# Fitting antibody side chains to a PadR family regulator

A surface that mixes lysines, serines and aromatic rings poses a chemical problem: covering it displaces water, so a binder must compensate the polar groups it buries while fitting closely against the nonpolar ones. Here that surface belongs to a PadR family transcriptional regulator from Methanobrevibacter, and the binder is an antibody Fv.

Target sequence: MSDEIDNDFSDTEYVNHIMNKENKTIVNGFTHLLILWFLSKEDLHGYALMKRLNEFFSPQIECGFVKKVSSSKIYPILSDMEEYKIIEGEWKVQSSKNIKVYHLTNRGELILEDISKKIQYVYSIKNPLWQEFFQDIFKGSNGK

Starting Fv: VH: EVQLVESGGGLIQPGGSLRLSCAASGLTIIDTHMSWVRQAPGKGLEWVSVIYDPFDIHYADSVKGRFTISRDNSKNTLYLQMNSLRAEDTAVYYCARLGRGLYSWGQGTLVTVSS VL: DIQMTQSPSSLSASVGDRVTITCQASQDVDDDVNWYQQKPGKAPKLLIYDADSLHTGVPSRFSGSGSGTDFTFTISSLQPEDIATYYCQQHYDDIFTFGQGTRLEIK

In silico complex, binder last:
């Protein structure tokens, strides 16, 4: 039996902690996909990518569901993607300064294409259990 | 193998200026994110500055407006220009390579600010 | 500024002991906490990044955990070569802050 006097962590506080953790996992899962997608539209340097990510997530950041992406988070991700040859950086002069601009490699384009196909497949699933799940959780069809 | 060698430390009077250098080998300085960290004698680590890109540079509040981090790609060298030095700036200054953390460090160079 | 408070400030333990050091942030810093080891007269070494990820080449007896404001660094079985000062460091807001350090000695 738990000792209620020793447990200052309320059920509401516990639920909020768990929900915040799940939102963070979702954001992390999309960050690589979003970087691929942004670079499929335009070659960008790291600071610009960070601003695009924060713009994309700005509604969730404003309401406290998602934390802002910082330089210390984005640059390790870009370094890993470059090491695996998913993106490639080129040095260019901008405003009298050298800046590294990234583009998708052929491998990066293929990865984006594969992920997109898998997501489109899930979106098209007609299985009734999947439809019920989407309606209840993703469409906001009232608190179950 | 990556090596970072700091130089330019020494004894300086308060109000003086000093430029620290961090010469890199085994890496290209323009391709890496770099930081300065200092440690006063007998004390803990204190972050000083980081450079990610020319447009993405940050400083500790204690050094803002007095210190400037920069790189010279032709010399493969990181710099820390320190102006208006104070006694509390006395420390060993390390340069370090930044990835997911500060994982390649130089040996440090001692700066002593005293009358 | 985000403050990082380490506990304890010094610690003595025997070879083979489990050692635990804690670090508390003054605000939620997600999992953006690193741990460093510094031996006397040497530059620091990165051990753990982002709360729980082991840096390449670091022995598996070192581990980290935590998120939000409370972080823990553990040595599962203390070795003689682990005599050092240990620092936590946050990188949440692009201004890095170190804890004050924990000096570890063998008893």
């Amino acid at each position: 039996m738990s000792d209620e006097i020793d447990n200052d962590f309320s059920d509401t506080e516990y639920v909020n902690h768990i929900m915040n953790k799940e939102n963070k996992t979702i954001v992390n899962g999309f960050t690589h996909l979003l970087i691929l997608w942004f670079l499929s539209k335009e070659d960008l340097h790291g600071y610009a990518l960070m601003k695009r990510l924060n713009e994309f997530f700005s509604p969730q950041i404003e309401c406290g569901f998602v934390k802002k992406v910082s330089s210390s988070k984005i640059y390790p991700i870009l370094s890993d993607m470059e090491e695996y040859k998913i993106i490639e950086g080129e040095w260019k002069v901008q405003s009298s300064k050298n800046i590294k601009v990234y583009h998708l490699t052929n491998r990066g384009e293929l990865i984006l294409e594969d992920i997109s196909k898998k997501i489109q497949y899930v979106y098209s699933i007609k299985n009734p259990l999947w439809q019920e799940f989407f309606q209840d959780i993703f469409k906001g069809s009232n608190g179950k | 193998e990556v090596q970072l060698v700091e130089s330019g430390g020494g004894l300086i009077q308060p109000g003086g200026s000093l430029r620290l250098s961090c010469a890199a080998s085994g890496l290209t300085i323009i391709d890496t994110h770099m930081s300065w960290v200092r440690q006063a004698p007998g004390k803990g680590l204190e972050w000083v500055s980081v450079i990610y890109d020319p447009f993405d540079i940050h400083y500790a509040d204690s050094v803002k407006g007095r210190f400037t981090i920069s790189r010279d790609n032709s010399k493969n060298t990181l710099y820390l220009q320190m102006n208006s030095l104070r006694a509390e700036d006395t420390a060993v200054y390390y340069c370090a390579r930044l990835g997911r953390g500060l994982y390649s460090w130089g040996q440090g160079t001692l700066v002593t600010v005293s009358s | 500024d985000i403050q990082m408070t380490q506990s304890p400030s010094s610690l003595s333990a025997s070879v083979g002991d489990r050692v635990t050091i804690t670090c508390q942030a003054s605000q939620d810093v997600d999992d953006d906490v690193n741990w460093y080891q510094q031996k006397p007269g040497k530059a620091p070494k990165l051990l753990i990044y982002d709360a729980d990820s082991l840096h390449t080449g670091v022995p598996s007896r070192f581990s980290g955990s935590g998120s939000g404001t409370d972080f823990t660094f553990t040595i599962s079985s203390l070795q003689p070569e682990d005599i050092a000062t240990y620092y936590c460091q946050q990188h949440y807001d692009d201004i890095f802050t170190f804890g004050q350090g924990t000096r570890l000695e063998i008893k």

All structures and binding outcomes here are computed, not measured. H: and L: mark the antibody's heavy and light chains, numbered sequentially, and unprefixed residues belong to the target. Each design is made from and compared with the parent sequence, the best so far.

## Design 1

H:p.Tyr52Thr/H:p.Asp56Trp underperforms by a wide margin in silico. In the parent's CDR-H2, H:Tyr52 rests against Ser71 and Tyr75, while H:Asp56 hydrogen-bonds to both and touches Tyr47. The variant cannot be placed reliably, but removing one ring and crowding a polar site with another could disrupt this cluster.

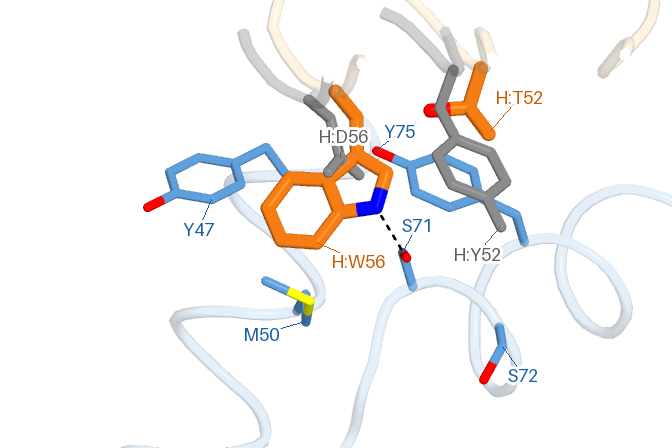
H:p.Tyr52Thr/H:p.Asp56Trp near Tyr47, Ser71 and Tyr75, with old side chains gray, new ones orange and target residues blue. Only one of the repeated predictions is pictured each time, with dashes for its possible hydrogen bonds; the discussion ignores those that don't recur across predictions.

## Design 2

H:p.Tyr52His/L:p.Asp94Leu is far less likely to bind, by the model. Histidine offers Tyr75 a smaller, more polar ring, and leucine puts hydrocarbon where L:Asp94 grazes Ser70 and Ser71. Without a dependable structure, either could be responsible.

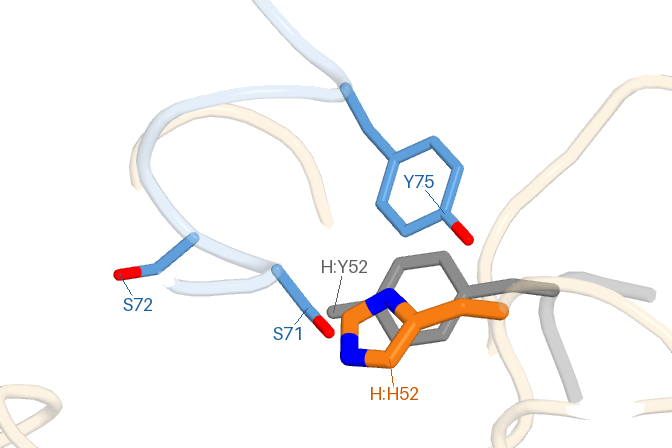
H:p.Tyr52His beside Ser71, Ser72 and Tyr75.

## Design 3

H:p.Ile30Leu/H:p.Phe55Met roughly ties with the parent in silico and is not kept. Leucine preserves the contact with Trp91, while methionine holds Ile99 but lets go of Lys97. These hydrophobic exchanges appear tolerated.

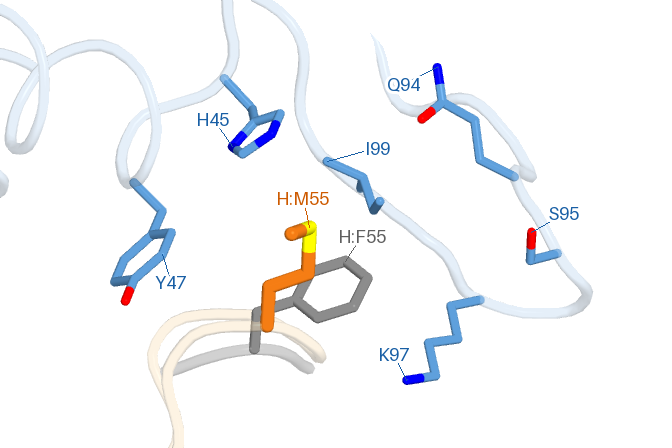
H:p.Phe55Met near His45, Lys97 and Ile99.

## Design 4

With L:p.Asp50Leu/L:p.Asp94Tyr, modelled binding becomes much less likely. L:Asp50 only brushes Lys73, L:Asp94 is similarly peripheral, and no reliable complex emerges, so contacts do not explain the loss. Removing negative charges near a lysine-rich surface may contribute.

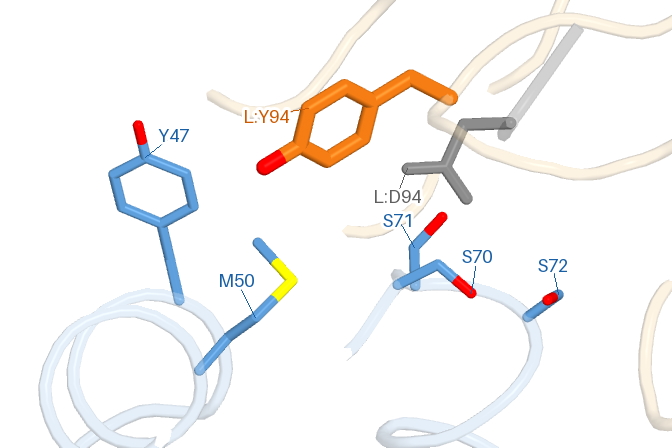
L:p.Asp94Tyr near Tyr47, Ser70 and Ser71.

## Design 5

H:p.Arg100Lys/L:p.Asp50Val underperforms in silico. Like arginine, H:Lys100 lies against Pro76 and forms a salt bridge with Asp80; L:Val50 finds no lasting partner. Polar contacts are even gained elsewhere, leaving the cause unclear. Arginine's broader hydrogen-bonding group or aspartate's charge may matter.

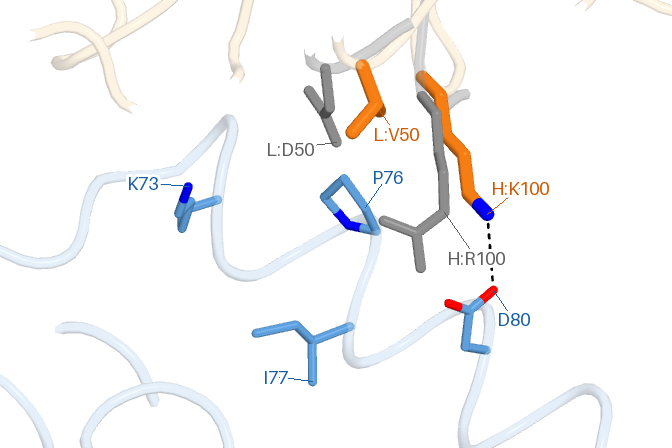
H:p.Arg100Lys/L:p.Asp50Val with Lys73, Pro76 and Asp80.

## Design 6

H:p.Ile30Ser/H:p.Phe55Tyr leaves predicted binding about level, so the parent stays. Serine still touches Trp91. Tyrosine keeps the packing against Lys97 and Ile99 and adds a hydrogen bond to the Gln94 backbone, which may only repay the cost of shedding water.

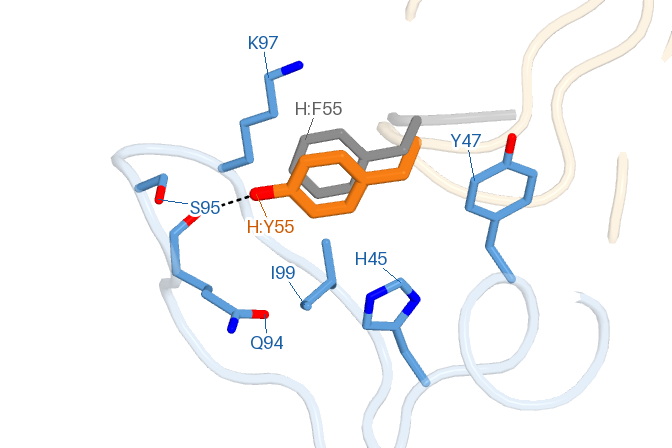
H:p.Phe55Tyr beside Gln94, Lys97 and Ile99.

## Design 7

The model rates H:p.Phe55Met/L:p.Asp32Lys less likely to bind. Methionine shifts from Lys97 and Ile99 to His45. L:Asp32's salt bridge to Lys73 disappears, as does that of neighboring L:Asp31. Since methionine is tolerated in design 3, repulsion between L:Lys32 and Lys73 is the likelier cause.

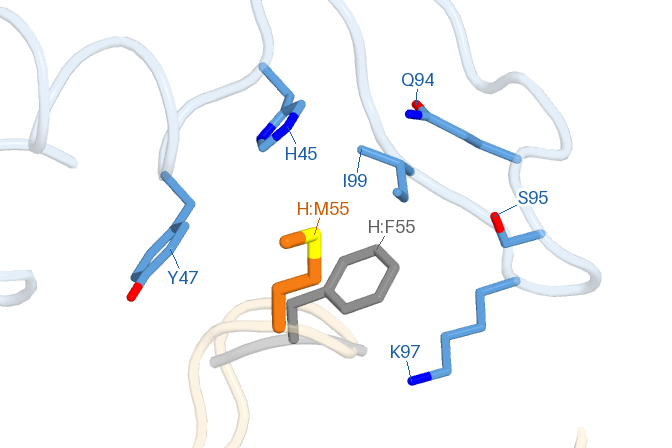
H:p.Phe55Met with His45, Tyr47 and Ile99.

## Design 8

H:p.Pro54Val/H:p.Arg100Gly falls short of the parent in silico. Valine retains Lys97 and also reaches Ile99, but glycine gives up both the Pro76 packing and the Asp80 salt bridge. Some contacts with Tyr75 and Lys73 go too. Losing arginine, and perhaps loosening CDR-H3, plausibly outweighs the added packing.

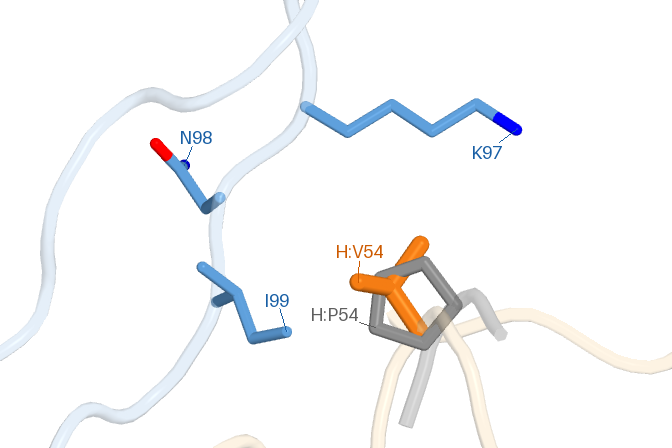
H:p.Pro54Val beside Lys97, Asn98 and Ile99.

## Design 9

H:p.Phe55Ile/L:p.Asp32Tyr outperforms in silico and becomes the parent sequence. Branched H:Ile55 keeps Ile99 and trades Lys97 for His45. L:Tyr32 forfeits the salt bridge but still lies against Lys73, whose long hydrocarbon stem can suit a ring. H:Tyr52 also gains contact with Ser72. Better shape matching may explain the gain, though neither substitution is tested alone.

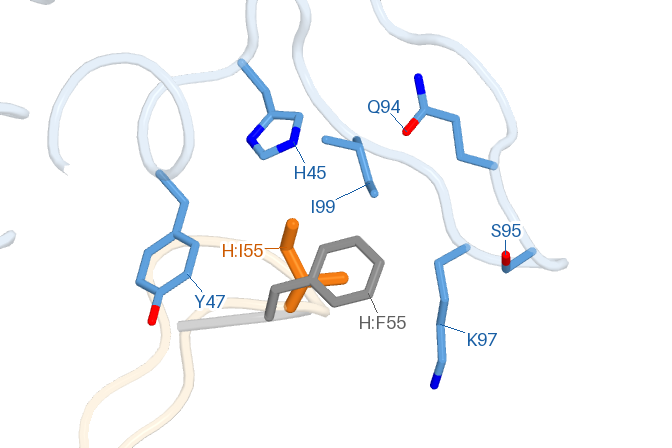
H:p.Phe55Ile among His45, Lys97 and Ile99.

## Design 10

L:p.Asp28Arg/L:p.His91Trp lowers the modelled likelihood of binding. Reversing the charge breaks L:Asp28's salt bridge to Lys67 and leaves arginine skimming Asn20. Tryptophan covers Ser72 and Lys73 and makes a backbone hydrogen bond with the latter, but histidine's bonds to Ser72 vanish. Added bulk seems a poor replacement for these polar pairings.

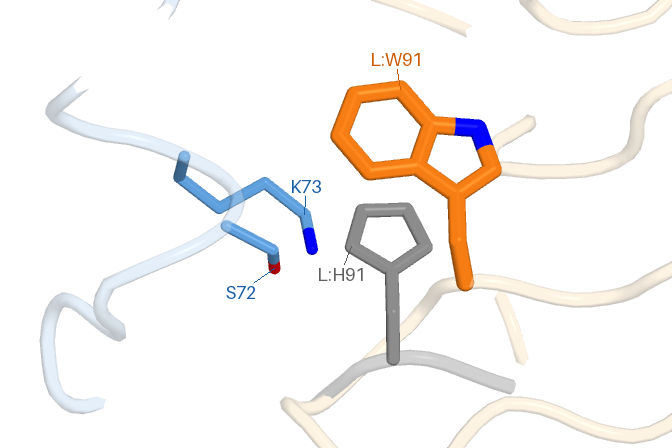
L:p.His91Trp beside Ser72 and Lys73.

## Design 11

L:p.Tyr32Asp/L:p.His91Ser underperforms severely in silico. The restored aspartate exchanges packing for salt bridges to Lys24 and Lys73. Serine keeps the backbone hydrogen bond with Ser72 but loses histidine's side-chain bond and packing. Further salt bridges form elsewhere, suggesting that charge pairing cannot make up for close fit here.

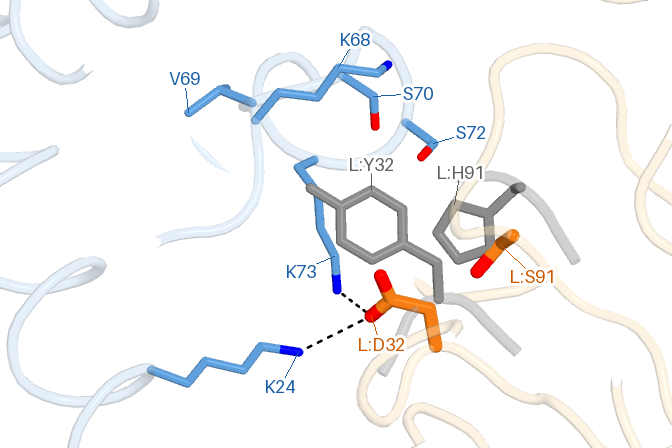
L:p.Tyr32Asp/L:p.His91Ser with Lys24, Ser72 and Lys73.

## Design 12

H:p.Pro54Asp/H:p.Gly99His is more likely to bind, by the model, and both substitutions carry forward. H:Asp54 keeps proline's contacts with Lys97 and Asn98 and adds hydrogen bonds to the Asn98 backbone, including from its own main chain. Unlike proline, it has a backbone NH and more freedom to turn. H:His99 settles against Pro76, which glycine scarcely reaches. Either change could supply the gain.

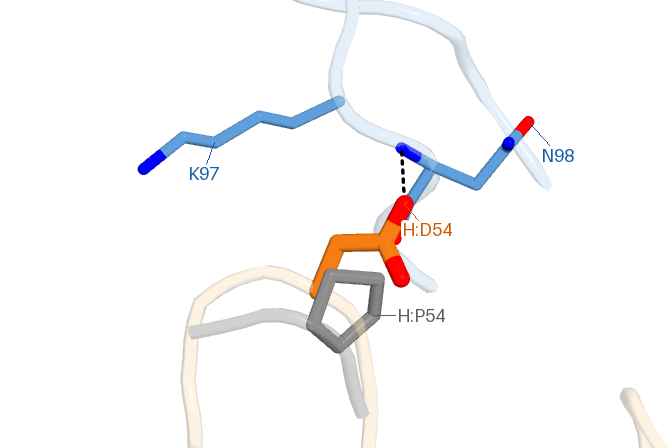
H:p.Pro54Asp beside Lys97 and Asn98.

## Design 13

In silico, H:p.Asp54Asn/L:p.Asp50Asn underperforms the parent. H:Asn54 still bonds to the Asn98 backbone but leaves Lys97, and L:Asn50 loses aspartate's contact with Lys73. Both substitutions roughly preserve shape while removing charge, which points to weaker attraction to these lysines.

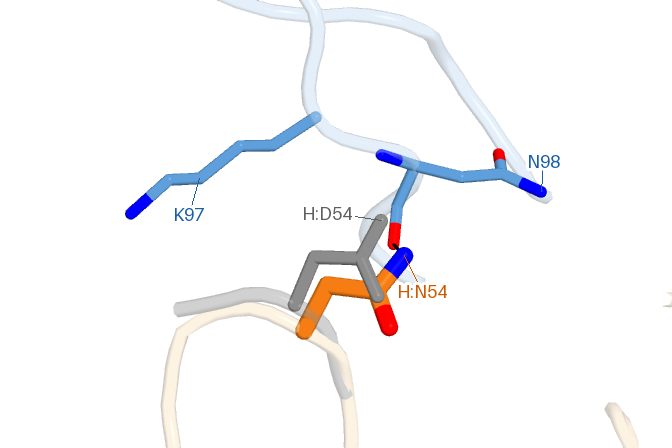
H:p.Asp54Asn beside Lys97 and Asn98.

## Design 14

H:p.Ile30Arg/H:p.Asp56Glu outperforms the parent in silico and replaces it. Arginine stays against Trp91, though without isoleucine's Asn98 contact. Glutamate preserves the Tyr47 packing and the hydrogen bonds to Ser71 and Tyr75, while L:Tyr32 gains packing against Ser70. These small differences leave the reason uncertain; attraction between arginine's charge and the indole ring, or glutamate's longer reach, might help.

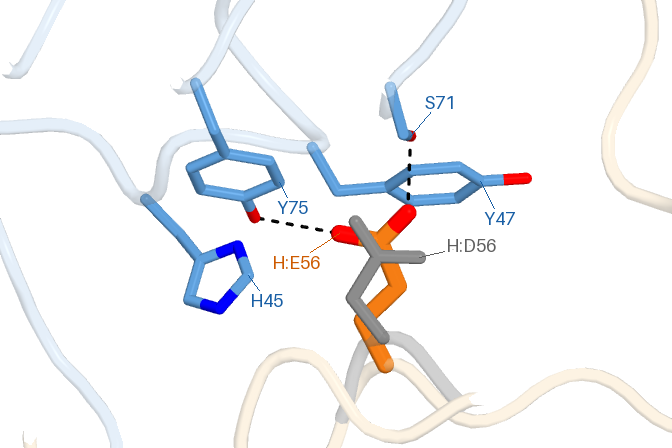
H:p.Asp56Glu with Tyr47, Ser71 and Tyr75.

## Design 15

Restoring two starting residues with H:p.Asp54Pro/H:p.Ile55Phe makes binding less likely, by the model. Proline touches Lys97 but loses the Asn98 bonds, and phenylalanine swaps His45 for Ser95. Adjacent H:Asp53 also releases Trp91 and the Lys100 backbone, suggesting that the loop as a whole sits less well.

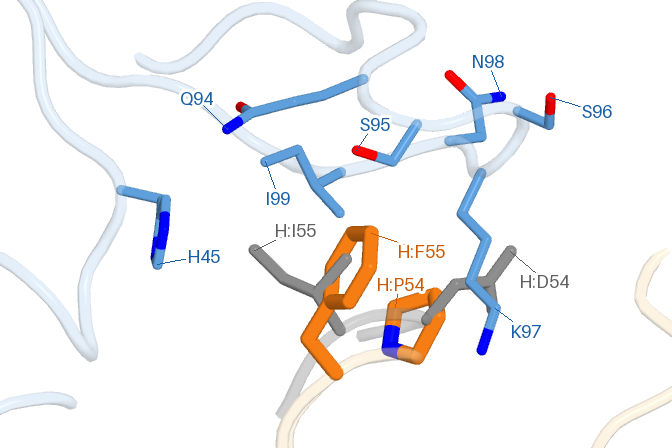
H:p.Asp54Pro/H:p.Ile55Phe near His45, Ser95, Lys97 and Asn98.

## The resulting antibody

Design 14 is the best overall and far outperforms the start in silico, with a confidently predicted interface. It carries H:p.Ile30Arg/H:p.Pro54Asp/H:p.Phe55Ile/H:p.Asp56Glu/H:p.Gly99His/L:p.Asp32Tyr.

Final Fv: VH: EVQLVESGGGLIQPGGSLRLSCAASGLTIRDTHMSWVRQAPGKGLEWVSVIYDDIEIHYADSVKGRFTISRDNSKNTLYLQMNSLRAEDTAVYYCARLHRGLYSWGQGTLVTVSS VL: DIQMTQSPSSLSASVGDRVTITCQASQDVDDYVNWYQQKPGKAPKLLIYDADSLHTGVPSRFSGSGSGTDFTFTISSLQPEDIATYYCQQHYDDIFTFGQGTRLEIK

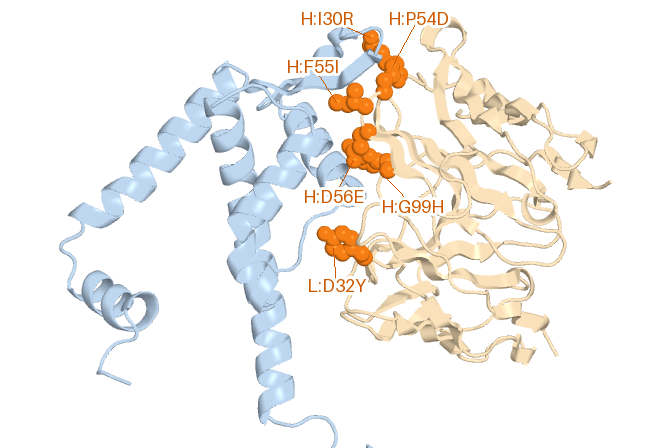
The final complex, with the target pale blue, the binder pale orange and side chains that differ from the start as orange spheres.

## What this target wants from a binder

Because substitutions come in pairs, preferences at single positions are inferences.

In the heavy chain, the predictions favor H:Tyr52 and an acid at H:56 against Ser71 and Tyr75, aspartate at H:54 beside Lys97 and Asn98, and a hydrophobic side chain such as isoleucine at H:55 against His45 and Ile99. They also favor H:His99 and H:Arg100 over Pro76, with arginine pairing to Asp80. H:30 accepts varied side chains against Trp91.

In the light chain, they favor L:His91 at Ser72 and L:Tyr32 along Lys73, surrounded by aspartates facing Lys24, Lys67 and Lys73. They argue against placing positive charge opposite those lysines, removing peripheral acids such as L:Asp50 and L:Asp94, returning proline to H:54, or giving up close packing for extra salt bridges.